# A three-helix minibinder against a Deinococcus DUF3809 protein

The surface that the binder covered on this DUF3809 domain-containing protein from Deinococcus consisted of one face of a helix, the neighboring strands and their loops. Its side chains were largely nonpolar, with arginines at the margins.

Target sequence: MILESAQTFTLKHPRGFDEALRFVRSPEVSLARVRFLSDLTNRDGQVGGRLTVKTPGLGDIHLPFASRLQPEQDGASLQALTLPDRNWVAVDGRASVTPTADMTFRFHFTAHVTLPDVPGWGSAAFEKMVSAAAQRTLTRVADALPRDLEAALPTPE

Starting binder, 65 residues: QSPEFKEQFLSFVREVLERMKDKKEREKLFKEVRKAVQEASEEEFDDAILFVLAILINHLQRNDQ

Co-folded model of the target and the binder:
Amino acid sequence: MILESAQTFTLKHPRGFDEALRFVRSPEVSLARVRFLSDLTNRDGQVGGRLTVKTPGLGDIHLPFASRLQPEQDGASLQALTLPDRNWVAVDGRASVTPTADMTFRFHFTAHVTLPDVPGWGSAAFEKMVSAAAQRTLTRVADALPRDLEAALPTPE
Amino acid sequence: QSPEFKEQFLSFVREVLERMKDKKEREKLFKEVRKAVQEASEEEFDDAILFVLAILINHLQRNDQ
């Protein structure tokens, strides 16, 4: 099962171009308040963590990810690394900064989820139902990115 | 979701949970899923489906070992 969601949005950094550039190049800071991400690390440009989907019962869904951070002219990118896990998420992204400290982010999430093969009625119908619900959930979760990234910004001076 | 669809879904969940070795845990999880499915509004039904997905991911990976 493969699920995709993309988010593009613009935020203004309250402290100018140099601070905005540092912010987009520091995902351990800029993504720190994203509530569906946890265990964020940045080790020499290898960004890792987990995407977490809350459930009403026992256990959450955790999808590990790893991405390579590359500085770019007036921005940064994240390039997803393939993980050997049965369930994982590819996190790709780009951010660019204008001289007036407008930051444009593009994120692309690709969730890879392996379902068990269960003999019985309508396993294909079950997969379709689960896929549709998971797709709606991934989209809803990703819709929180602008608010959650904005929450990591410093106060204006 | 109709009552008939909810019962078909719960029957399928029951069959999946039979792969778990711990009978007490199976019955506990099924009771929780049944309650979530039977009480769910249309919006809440996605949450019940995700709960089942979490069970499959977390418990099936354990049972494969």

All structures and outcomes here came from computation, and none was confirmed by experiment.

The binder's third helix initially supplied most contacts, while its first lay against target Val118, Trp121, Phe126 and Met129. Each variant was made from, and compared with, the best design so far, called the working design. All replacements were in the binder.

## Ala54→Ile

Ala54→Ile, in the third helix, was predicted to bind more tightly and became the working design. Alanine had reached only target Ile61, whereas isoleucine also met Leu63 and Asn87. The larger nonpolar group probably filled spare room beside the strands, although the binder's position shifted too.

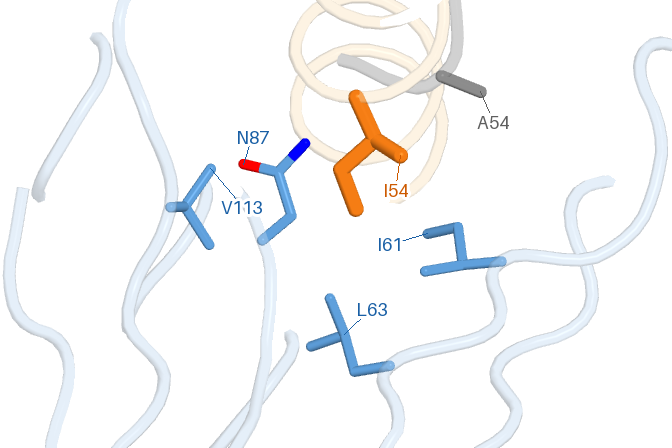
Ala54→Ile near target Ile61, Leu63 and Asn87, with the old binder laid onto the new pose, the old side chain gray, the new one orange and target residues blue. Only one of the repeated predictions is pictured each time, with dashes for its possible hydrogen bonds; the description keeps to bonds found in a majority of the models.

## Phe9→Trp/Glu15→Tyr/Ile57→His

With Phe9→Trp/Glu15→Tyr/Ile57→His, predicted binding weakened, and the variant was dropped. In the first helix, Trp9 added target Val130 and Tyr15 hydrogen-bonded to the Pro119 backbone. In the third, His57 bonded to target Arg86 but lost isoleucine's contact with Pro116. The new bonds brought no net benefit, and no single replacement could be blamed.

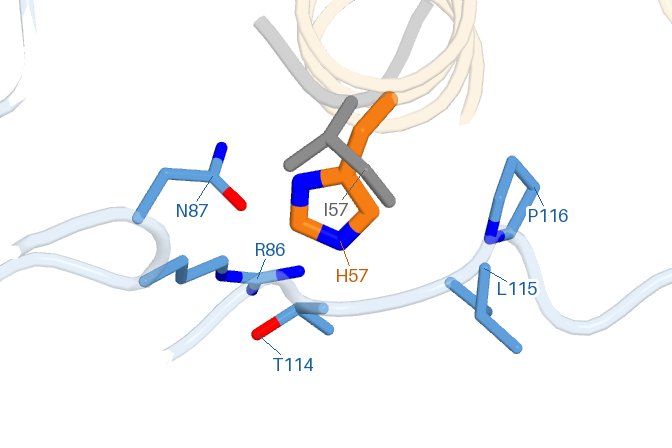
Ile57→His beside target Arg86, Thr114 and Pro116.

## Phe5→Tyr/Glu15→Phe/Leu53→Ala

Phe5→Tyr/Glu15→Phe/Leu53→Ala gave tighter predicted binding and was carried forward. Tyr5 kept only target Met129 of phenylalanine's partners, while Phe15 added Gly120 to Val118 and Trp121. In the third helix, Ala53 exchanged target Leu115 for Phe126 and retained Val130. A ring may have suited the nonpolar patch better than glutamate, but the contributions were not separated.

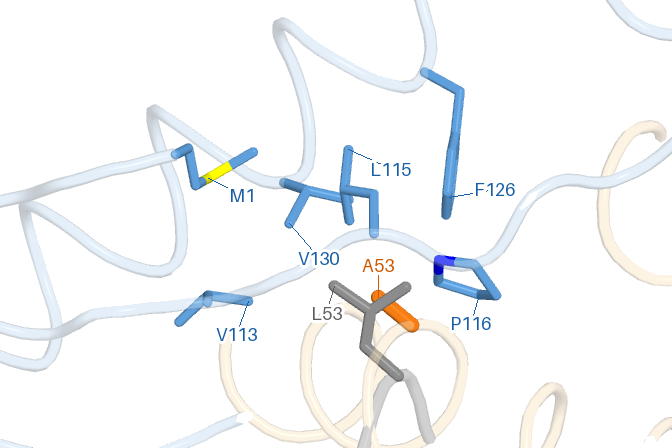
Leu53→Ala among target Leu115, Phe126 and Val130.

## Phe9→Tyr/Phe12→Gln/Glu44→Asp

The variant Phe9→Tyr/Phe12→Gln/Glu44→Asp was predicted to bind much more weakly and was discarded. Tyr9 added target Phe126, Gln12 traded Trp121 for Ala125, and the shorter Asp44, in the third helix, no longer reached Pro56. Binder Glu43 also lost its salt bridge to target Arg140. Placing polar groups against a nonpolar surface may have added to these losses.

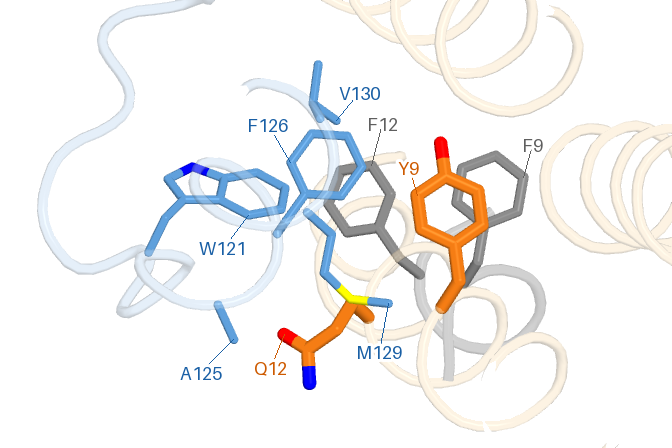
Phe12→Gln and Phe9→Tyr near target Trp121, Ala125, Phe126 and Met129.

## Glu43→Gln

Glu43→Gln weakened predicted binding and was not kept. Glutamine, early in the third helix, still rested against target Arg140 but could not form glutamate's salt bridge. Since the two side chains are similar in size, the missing charge was the likely cause.

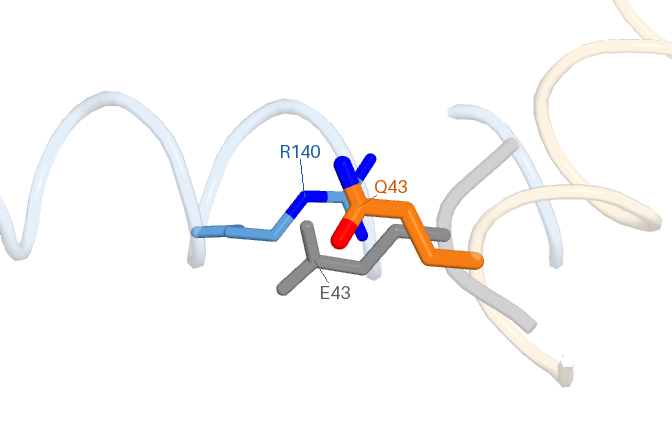
Glu43→Gln beside target Arg140.

## Tyr5→Leu

After Tyr5→Leu, the binder was expected to bind far more weakly, so tyrosine stayed. Its ring, near the start of the first helix, had lain against target Met129, which leucine only grazed. Aromatic rings pair well with methionine, and leucine probably lacked the necessary reach and breadth.

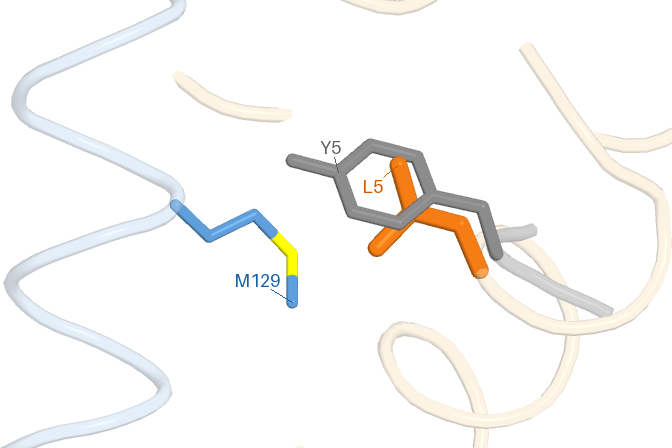
Tyr5→Leu beside target Met129.

## Phe51→Ile

Phe51→Ile caused a large drop in predicted affinity and was rejected. From the middle of the third helix, phenylalanine had covered target Thr55, Leu58, Gly59 and Ile61. Isoleucine gained Val53 and Lys54 but lost Gly59, and binder Asp47 lost its hold on Thr55. A branched chain apparently fitted this strand surface less well than a flat ring.

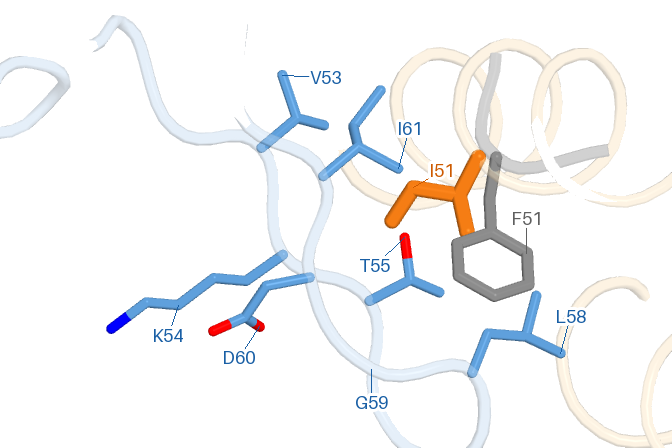
Phe51→Ile against target Thr55, Leu58, Gly59 and Ile61.

## Ala48→Ile

Ala48→Ile was predicted to bind more tightly and joined the working design. Alanine, a turn before binder Phe51, had hardly reached target Thr55 and Leu58, whereas isoleucine settled against Pro56 and Leu58. The added nonpolar contact seemingly outweighed the loss of a backbone hydrogen bond between binder Asp47 and target Thr55.

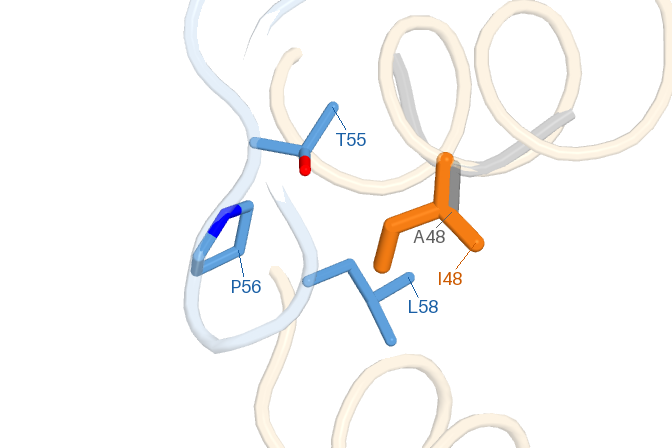
Ala48→Ile near target Thr55, Pro56 and Leu58.

## Gln8→Met/Phe12→Gly/Phe15→Lys

Gln8→Met/Phe12→Gly/Phe15→Lys left predicted binding about the same and was not adopted. Met8 lost target Met129, Gly12 gave up most of the ring's contact with Trp121 and Phe126, and Lys15 exchanged aromatic packing for a bond to the Gly120 backbone. Binder Phe9, Val13 and Val16 now met target Trp121, so repacking of the first helix may have compensated.

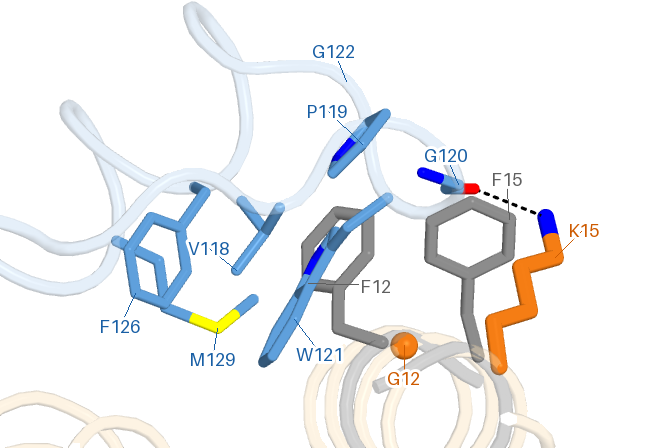
Phe15→Lys and Phe12→Gly near target Gly120, Trp121 and Phe126.

## Phe9→Leu/Phe15→Tyr/Ile49→Val

Predicted affinity fell with Phe9→Leu/Phe15→Tyr/Ile49→Val, which was set aside. Leu9 kept target Met129 but lost Phe126, while Tyr15 added bonds to the backbone of Pro119 and Gly120. Val49, in the third helix, retained target Met129, Val130 and Ala133. The two smaller side chains may have covered the target helix less fully, though neither was tested alone.

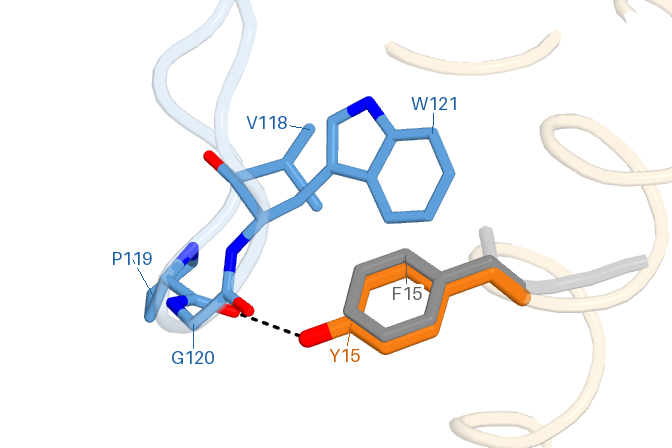
Phe15→Tyr near target Val118, Pro119, Gly120 and Trp121.

## Ile49→Phe

Ile49→Phe was predicted to bind more weakly, and isoleucine was retained. The ring met the same target residues, Met129, Val130 and Ala133, but binder Gln8 and Phe9 lost Met129, and Phe9 also lost Phe126. The extra bulk probably crowded the first helix away from the target.

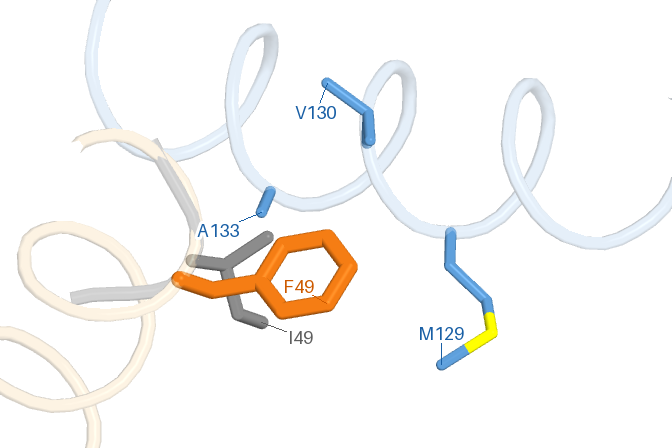
Ile49→Phe against target Met129, Val130 and Ala133.

## Leu50→Tyr/Ile55→Tyr/Asn58→Ser

Leu50→Tyr/Ile55→Tyr/Asn58→Ser, all in the third helix, lowered predicted affinity and went no further. Tyr50 left target Ala133 and Thr137 for Ile61 and Val113, and Tyr55 added a bond to the His62 backbone. Ser58 lost asparagine's bond to target Arg86, and binder Ile54 lost target Ile61. Either crowding or the missing bond could have contributed.

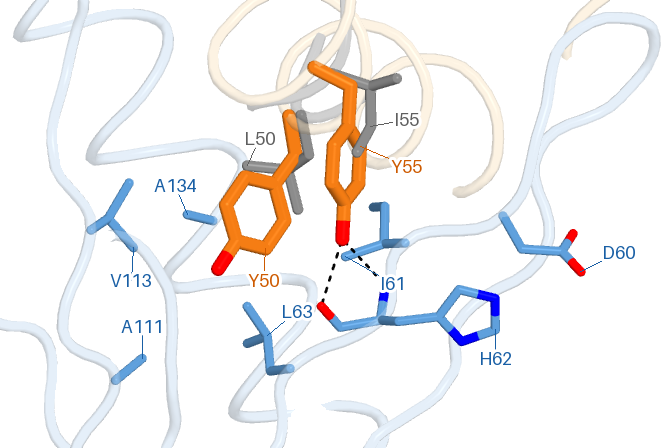
Leu50→Tyr and Ile55→Tyr near target Ile61, His62, Val113 and Ala134.

## Glu32→Arg/Leu56→Gly/Ile57→Ser

With Glu32→Arg/Leu56→Gly/Ile57→Ser, the binder was predicted to bind more tightly, and this became the working design. In the second helix, Glu32 had only brushed target Leu58; arginine lay against it and bonded to the backbone of Gly57 and Leu58. Gly56 replaced a leucine that had no steady target contact. Ser57 exchanged packing on target Pro116, Val118 and Phe126 for a bond to the Thr114 backbone. Backbone recognition at both sites plausibly helped.

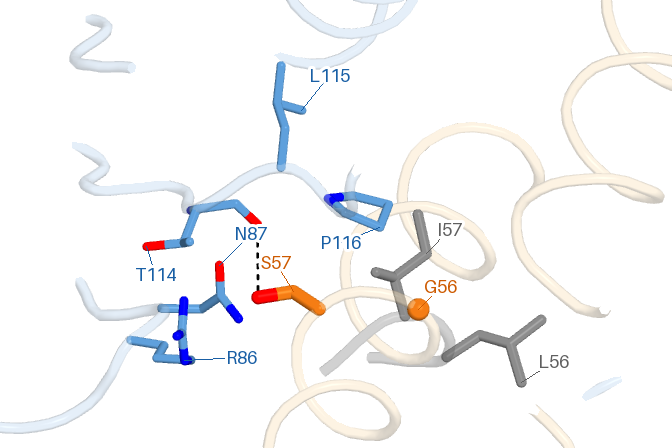
Ile57→Ser and Leu56→Gly near target Thr114 and Pro116, with the old binder laid onto the new pose.

## Gln8→Tyr/Phe51→His/Ala53→Val

Gln8→Tyr/Phe51→His/Ala53→Val led to weaker predicted binding and was abandoned. Tyr8 extended from target Met129 to Trp121 and Phe126, bonding to Ser123 and the Phe126 backbone. His51 bonded to target Thr55, and Val53 added Leu115. Binder Phe12, however, lost target Gly122, Ala125 and Met129, suggesting that the new contacts displaced useful ones.

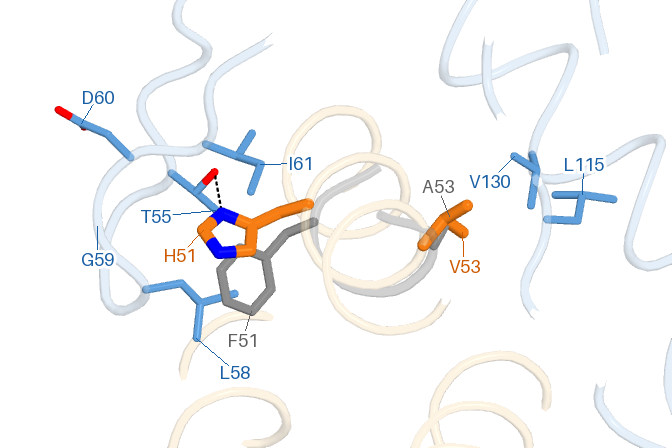
Phe51→His and Ala53→Val near target Thr55, Ile61, Leu115 and Val130.

## Phe51→His

On its own, Phe51→His made little difference to predicted binding, and phenylalanine stayed. Histidine kept target Thr55, Leu58 and Ile61, exchanged Gly59 for Asp60, and hydrogen-bonded to Thr55. Its success relative to isoleucine suggested that ring shape mattered more than hydrophobicity. The preceding loss therefore probably involved Tyr8, Val53 or the combination.

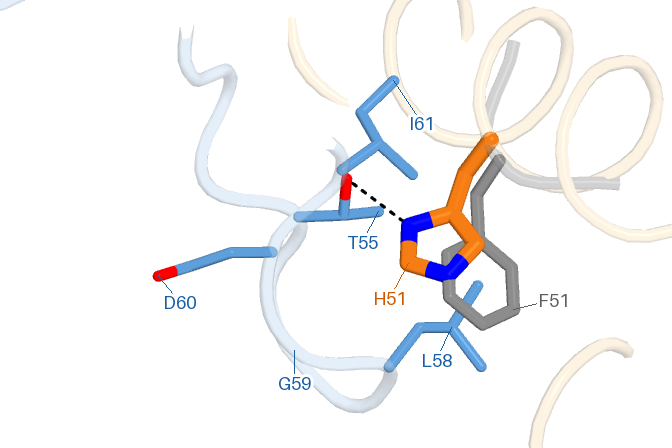
Phe51→His against target Thr55, Leu58, Asp60 and Ile61.

## Arg32→Ile

Arg32→Ile was predicted to bind more weakly and was not retained. Isoleucine scarcely reached target Gly57 and Leu58 and could not replace arginine's hydrogen bonds, and binder Val33 lost Leu58 too. This loop seemed to favor a long hydrogen-bond donor.

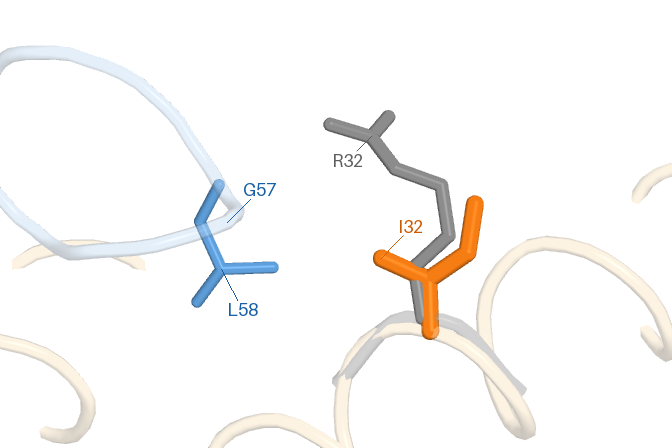
Arg32→Ile beside target Gly57 and Leu58.

## Phe12→Met/Asp47→Leu/Ala53→Val

Predicted binding was essentially unchanged by Phe12→Met/Asp47→Leu/Ala53→Val, so the working design stood. Met12 traded target Ala125 and Met129 for Val118 and Trp121, and Val53 added Pro116 and Phe126. Leu47 lost aspartate's hydrogen bond to target Thr137 and salt bridge to Arg140. Binder Asp46 took up the bridge, perhaps offsetting the loss.

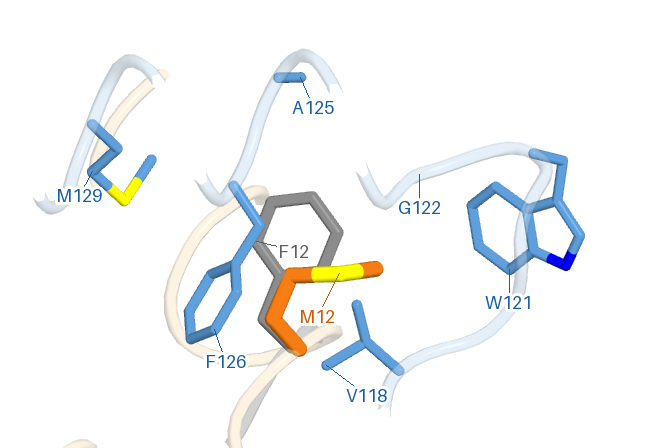
Phe12→Met among target Val118, Trp121, Gly122 and Phe126.

## The resulting design

The best design carried Phe5→Tyr/Glu15→Phe/Glu32→Arg/Ala48→Ile/Leu53→Ala/Ala54→Ile/Leu56→Gly/Ile57→Ser. It was predicted to bind far more tightly than the starting binder, with a confidently modelled interface.

Final sequence: QSPEYKEQFLSFVRFVLERMKDKKEREKLFKRVRKAVQEASEEEFDDIILFVAIIGSNHLQRNDQ

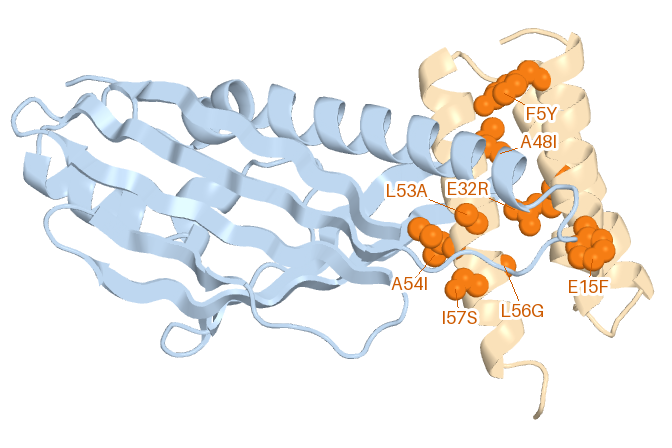
The final complex, with the target pale blue, the binder pale orange and side chains that differ from the start shown as orange spheres.

## What the target favored

The predictions favored a closely fitted nonpolar core on the binder's third helix: isoleucine at 48 against the target's Pro56–Leu58 loop, at 49 against Met129, Val130 and Ala133, and at 54 against Ile61 and Asn87. Binder Leu50 covered target Ala134 and Thr137. Position 51 needed a flat ring, either phenylalanine or histidine, and position 5 favored an aromatic ring against target Met129.

Around this core, the predictions favored arginine at binder position 32 for the backbone of target Gly57 and Leu58, and acidic side chains at 43, 46 and 47 near target Arg136 and Arg140, although the one at 47 could be replaced in combination. Small residues at 53, 56 and 57 belonged to improved variants but were never tested singly, and positions 12 and 15 tolerated considerable change in some combinations.

The replacements to avoid, by these predictions, were leucine at 5, isoleucine at 32 or 51, glutamine at 43 and phenylalanine at 49. Extra bulk or hydrogen bonds did not reliably help, particularly when neighboring residues lost their contacts in exchange.